# Mutations in a minibinder against a ribonuclease P protein

The target was the ribonuclease P protein component from Dermabacteraceae.

Target sequence: MRWARHRLHTGDEFRAVTRGGVRSARSHVVVHLSLLSQGGDAPRVGFVVSKKIGNAVVRNRVTRRLREIVRPHLGTFPPGSAIVLRALPGIDEQPFAALRADVDAALAAAERKLSRRREDA

Starting binder: QIIDVTEAELDRALELIYRLYDDDDDDDDDTQIVVWFYEDGSSEYVEVVVIDKNGNVVPFYFRLRDQ

Predicted starting complex, target first:
């Protein structure tokens, strides 16, 4: 039963990434990044698209766009990585290519911050 | 408890989950919805986690399948 091993869905894990991880922000998105486990767990990306972004249709559309942007990045994160992308107001009006560029840049910046933290430990 | 879905089915399920928790909206509502996404083997997974103000977690588990 291989599904049971993906229990990182708890509130504790979300808080660990958002409170304890490195942070990088752009105008319409905040990235949190942490290395939560030492094991071979697949990297995972959480999307937080709150009700301040819009109604359910808008929130779903934003979540789908962020998922599409992140999909090619999944293979680039180290095993055990957890990433949270938080949407900020105005994200629904941003052109897709601009949002992709912002997310790519925020991820790269977060990865550099995490690398520096691990060197200094 | 894992539900196999196409992209279209996932899209409808996520919209429903967002609607279910829109009406629980007084101005100090701390309920959060986190949509987790990852790949394992050849499959993609989406887990929707509703975290209420007490930290209780209500999960929904989806596996994306080819059409």
């Amino acid at each position: 039963m291989r599904w049971a091993r993906h229990r990182l869905h708890t509130g504790d894990e979300f808080r660990a990434v958002t409170r304890g991880g490195v942070r990088s922000a752009r105008s319409h998105v905040v990235v949190h990044l942490s290395l939560l486990s030492q094991g071979g767990d697949a990297p995972r990306v959480g999307f937080v698209v709150s009700k301040k972004i819009g109604n359910a249709v808008v929130r779903n559309r934003v979540t789908r766009r962020l998922r599409e942007i992140v999909r090619p990045h999944l293979g680039t994160f180290p095993p055990g990585s957890a990433i949270v992308l938080r949407a900020l107001p105005g994200i629904d009006e941003q052109p897709f290519a601009a949002l992709r560029a912002d997310v790519d840049a925020a991820l790269a910046a977060a990865e550099r911050k995490l690398s520096r933290r691990r060197e200094d430990a | 408890q894992i539900i196999d879905v196409t992209e279209a089915e996932l899209d409808r399920a996520l919209e429903l989950i967002y609607r279910l928790y829109d009406d629980d909206d007084d101005d100090d509502d701390d309920t959060q919805i986190v949509v987790w996404f990852y790949e394992d083997g050849s499959s993609e997974y989406v887990e929707v986690v509703v975290i209420d103000k007490n930290g209780n977690v209500v999960p929904f588990y989806f596996r994306l399948r080819d059409q």

All structures and effects described here were predicted computationally, and none was tested by experiment.

## Ala8 to Asp, Glu15 to Leu, Asp26 to Ser, Glu47 to Thr

After these mutations, the binder showed a predicted gain in affinity over the starting design and became the template. In the binder's helix, Glu15 had rested against target Ala56, whereas Leu15 also reached Val57 and Asn60. Leucine plausibly suited this largely nonpolar patch, although its effect was not isolated. The other mutated positions made little or no contact.

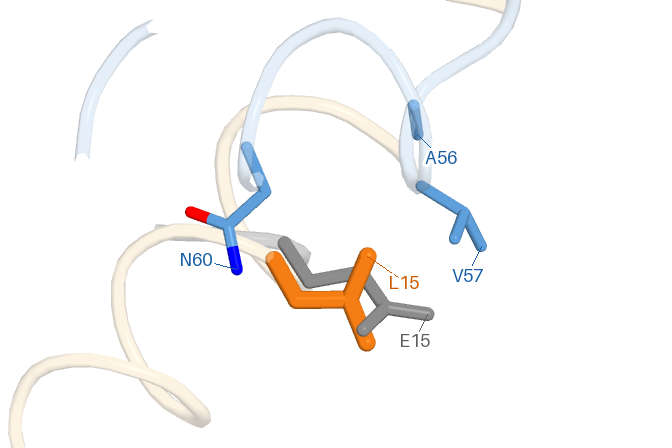
Binder Glu15 to Leu (old side chain gray, new orange) beside target Ala56, Val57 and Asn60 (blue). Throughout, dashed lines are the polar contacts of just the one model drawn; only those that persist from model to model count as bonds in the text.

## Leu10 to Phe, Phe37 to Leu, Val57 to Thr

In this variant, predicted binding was about as strong as in the template, which was retained. Binder Leu37 kept the strand's backbone hydrogen bond to target Val45 but lost phenylalanine's packing against Arg67 and Arg71. Binder Phe10 settled against target Arg67, perhaps compensating.

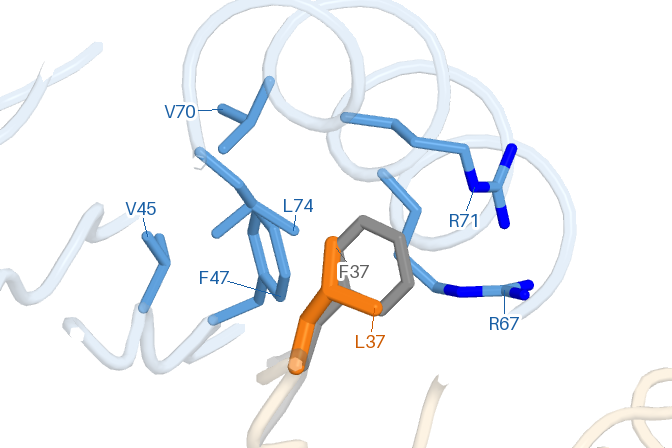
Phe37 to Leu among target Val45, Phe47, Arg67, Arg71 and Leu74.

## Tyr18 to Arg, Ser26 to Asp, Val34 to Ile, Tyr38 to Phe

This variant was predicted to be affinity-neutral and was not adopted. Binder Arg18 kept tyrosine's hydrogen bond to target Thr63 and added others to Asn60 and the Val49 backbone. Its positive charge lay near target Arg59, which may have offset those gains.

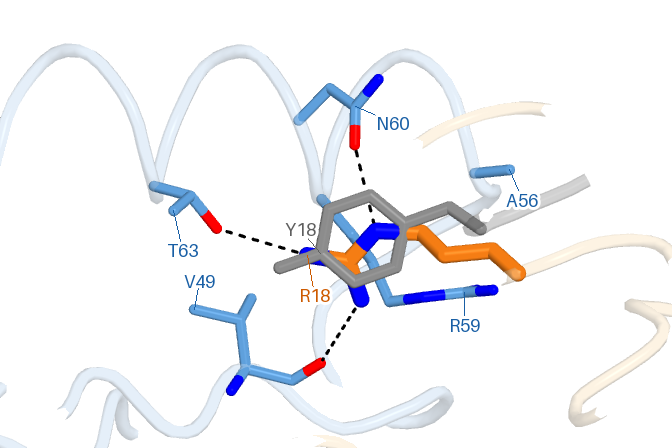
Tyr18 to Arg beside target Val49, Arg59, Asn60 and Thr63.

## Leu10 to Phe, Tyr18 to Glu, Asp22 to Leu, Val46 to Ala

The modelled interaction lost strength against the template. Binder Glu18 formed a salt bridge with target Arg59 but gave up tyrosine's packing and its hydrogen bond to Thr63. Binder Leu22 could not keep aspartate's bridge to that arginine, and binder Glu7 lost its bridge to target Arg71.

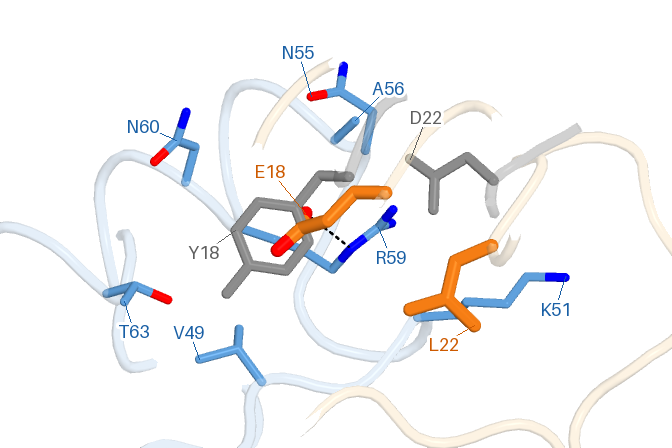
Tyr18 to Glu and Asp22 to Leu near target Lys51, Arg59 and Thr63.

## Tyr18 to Ser, Val35 to Ser, Leu64 to Val

These mutations brought a large predicted loss in affinity relative to the template, and the binder could not be placed reliably. Binder Tyr18 had lain against target Ala56, Arg59 and Asn60, and binder Val35 against target Phe47 and Thr63. The serines were probably too small and polar to replace that packing.

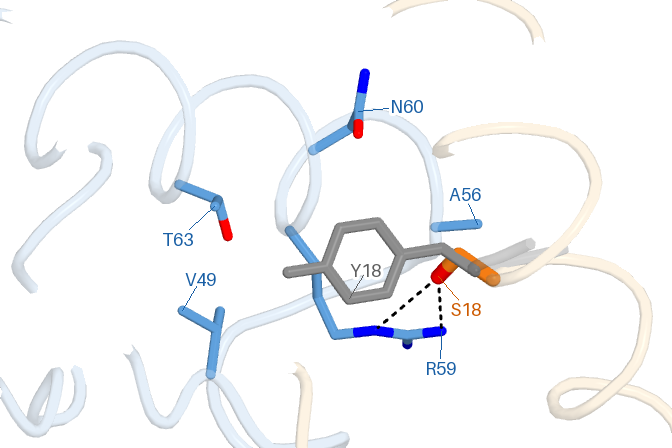
Tyr18 to Ser with target Ala56, Arg59, Asn60 and Thr63.

## Val35 to Trp, Glu39 to Met, Asp40 to Trp, Ile51 to Gln

Computed binding was far weaker than in the template. The contacts did not explain this: binder Trp35 kept valine's partners and added target Arg67, while binder Trp40 newly reached target Arg2, Trp3 and His6.

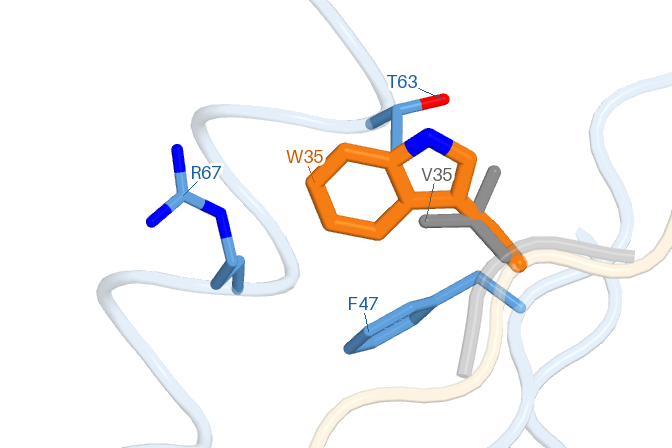
Val35 to Trp against target Phe47, Thr63 and Arg67.

## Tyr18 to Arg, Asp23 to Pro, Tyr61 to Asn

The prediction classed this variant as affinity-enhancing, and it became the template. Binder Arg18 added a hydrogen bond to target Asn60, and Pro23 in the binder's loop gained a backbone hydrogen bond with target Lys51. Where binder Tyr61 had lacked a stable contact, Asn61 met target Arg5 and hydrogen-bonded to His9. Arg18 had already appeared in a neutral variant, so loop stiffening by proline or the new asparagine contacts may have mattered.

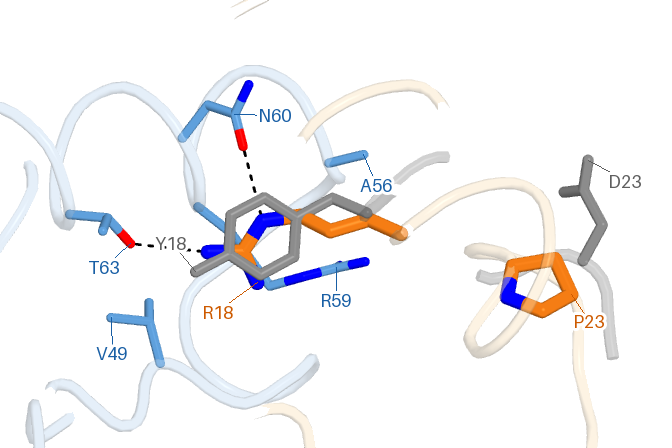
Tyr18 to Arg and Asp23 to Pro with target Ala56, Arg59, Asn60 and Thr63.

## Glu7 to Tyr, Arg18 to Tyr, Ser26 to Gly, Leu64 to His

The predicted interaction lost much of its strength against the new template, and no reliable binding geometry emerged. Tyrosine had been tolerated at binder position 18, so a likelier cause was the removal of binder Glu7, whose negative charge had paired with target Arg67 and Arg71.

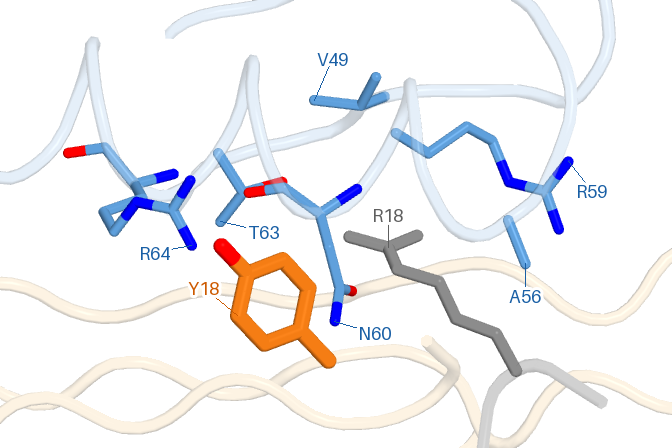
Arg18 to Tyr, laid onto the template's pose, near target Arg59, Asn60 and Thr63.

## Leu14 to Val, Asp29 to Ala, Glu39 to Ile, Asn61 to Phe

After these mutations, predicted affinity was on a par with the template, which stayed in place. Binder Val14 and Ile39 preserved packing against target Asn60 and Leu74, respectively. Binder Phe61 lost asparagine's contacts, suggesting that they were dispensable here.

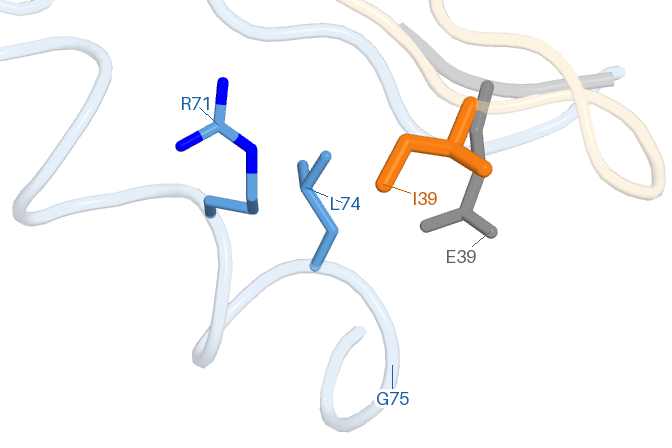
Glu39 to Ile beside target Arg71, Leu74 and Gly75.

## Arg18 to Tyr, Asp22 to Leu, Gln32 to Ile

Modelled binding was about as strong as in the template, and the variant was not carried forward. Binder Tyr18 kept the hydrogen bond to target Thr63, and binder Ile32 still lay against target Phe14. Binder Leu22 lost a salt bridge with target Lys51 but retained the packing there and a backbone hydrogen bond with Arg59.

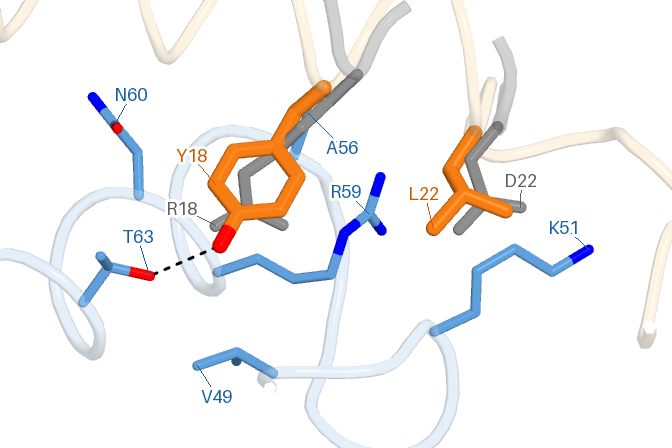
Arg18 to Tyr and Asp22 to Leu near target Lys51, Arg59 and Thr63.

## Leu10 to Ala, Arg18 to Lys, Pro23 to Val, Gln32 to Arg

This variant was predicted to be strongly affinity-reducing relative to the template. Binder Lys18 remained near the like charge of target Arg59 but no longer engaged Ala56 or Thr63, apparently keeping arginine's cost with fewer benefits. Binder Asp22 and Val23 disengaged from target Lys51, and binder Arg32 lost glutamine's contact with target Phe14.

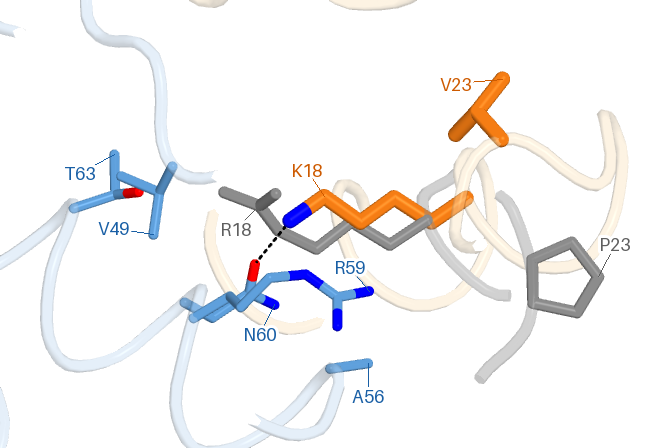
Arg18 to Lys and Pro23 to Val with target Ala56, Arg59, Asn60 and Thr63.

## Leu10 to Ala, Asp24 to Glu, Val35 to Ile

The computed interaction weakened greatly against the template. Binder Glu24 reproduced aspartate's contacts, but Ile35 lost valine's packing against target Phe47 and Thr63, keeping only the backbone hydrogen bond. The larger side chain may have fitted poorly. Binder Ala10 also lost leucine's faint contact with target Arg67, and binder Glu7 its bridge to target Arg71.

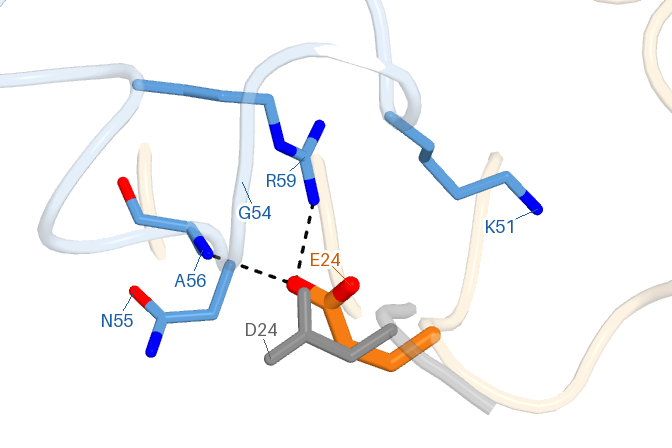
Asp24 to Glu beside target Asn55, Ala56 and Arg59.

## Arg19 to Gln, Phe37 to Trp, Asp40 to Val

With these mutations, predicted affinity roughly matched the template, which was kept. Binder Trp37 extended phenylalanine's packing to target Val45 and Val70. Binder Val35 and Glu44 meanwhile lost packing against target Phe47 and Arg71, respectively, possibly cancelling any benefit.

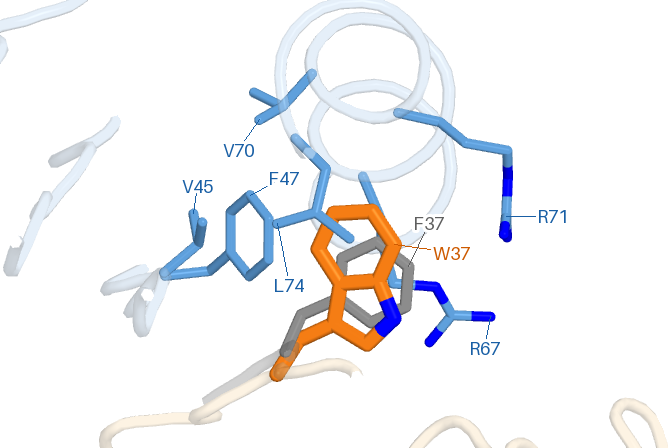
Phe37 to Trp among target Val45, Phe47, Val70 and Leu74.

## Ile2 to Gly, Leu15 to Ile, Arg19 to Glu, Val35 to Ile

In this variant, predicted binding was weaker than in the template. Binder Ile15 lost leucine's contact with target Val57. Binder Ile35 again lost its side-chain packing, and binder Glu7 again parted from target Arg71, consistent with isoleucine disturbing the fit.

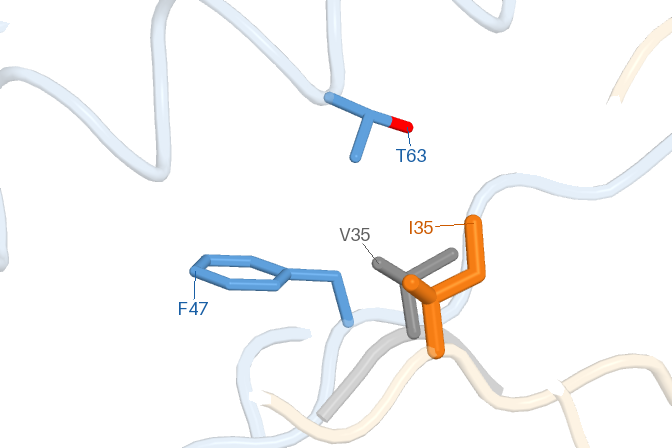
Val35 to Ile beside target Phe47 and Thr63.

## Leu15 to Glu, Pro23 to Asp, Ser26 to Asp, Asn61 to Tyr

These reversions to starting residues were predicted to be affinity-reducing relative to the template. The binder shifted, its Glu15 only grazed target Ala56 and Val57, and its positions 23 and 26 lost their backbone hydrogen bonds with target Lys51. Extra negative charge seemed a poor substitute for close fit, even on this basic surface.

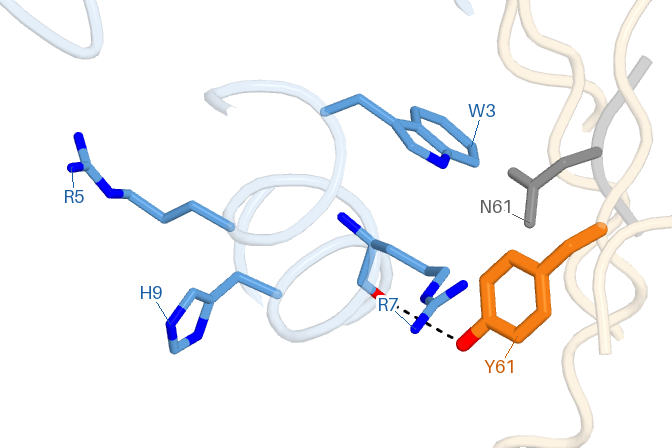
Asn61 to Tyr near target Trp3, Arg5, Arg7 and His9.

## Arg18 to Gln, Asp22 to Ala, Asn61 to Asp

The modelled interaction lost strength against the template. Binder Gln18, shorter than arginine, no longer hydrogen-bonded to target Thr63, and binder Ala22 only brushed aspartate's partners, target Lys51 and Arg59. Binder Asp61 exchanged target Arg5 and His9 for Trp3. Any of these losses could have contributed.

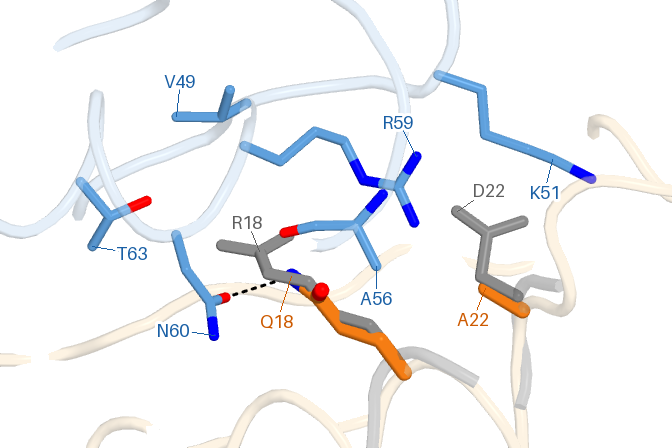
Arg18 to Gln and Asp22 to Ala near target Lys51, Arg59 and Thr63.

## Final design and target preferences

The best design was predicted to bind more strongly than the starting binder, with a confidently modelled interface. It carried Ala8 to Asp, Glu15 to Leu, Tyr18 to Arg, Asp23 to Pro, Asp26 to Ser, Glu47 to Thr and Tyr61 to Asn.

Final binder: QIIDVTEDELDRALLLIRRLYDPDDSDDDDTQIVVWFYEDGSSEYVTVVVIDKNGNVVPFNFRLRDQ

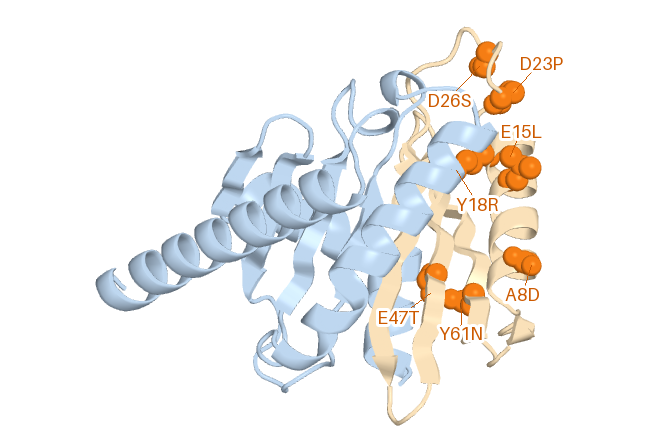
The final complex, with the target pale blue, the binder pale orange and side chains differing from the start as orange spheres.

Because mutations were always combined, individual preferences remained inferences. The predictions favored a binder strand paired with the backbone of target Val45 and Phe47, carrying valine at 35 and a sizeable hydrophobic residue at 37. Binder Val34 and the never-varied Trp36 covered the region around target Phe14.

In the binder's helix, they favored acidic Glu7 and the unvaried Asp11 facing target arginines, leucine at 15 against target Ala56 and Val57, and arginine or tyrosine at 18 reaching target Thr63. The favored loop, with Pro23 and Ser26, engaged target Lys51 and Arg59. The predictions disfavored variants that replaced binder Val35 or Glu7, trimmed Leu10 to alanine, or placed serine, glutamate, lysine or glutamine at 18.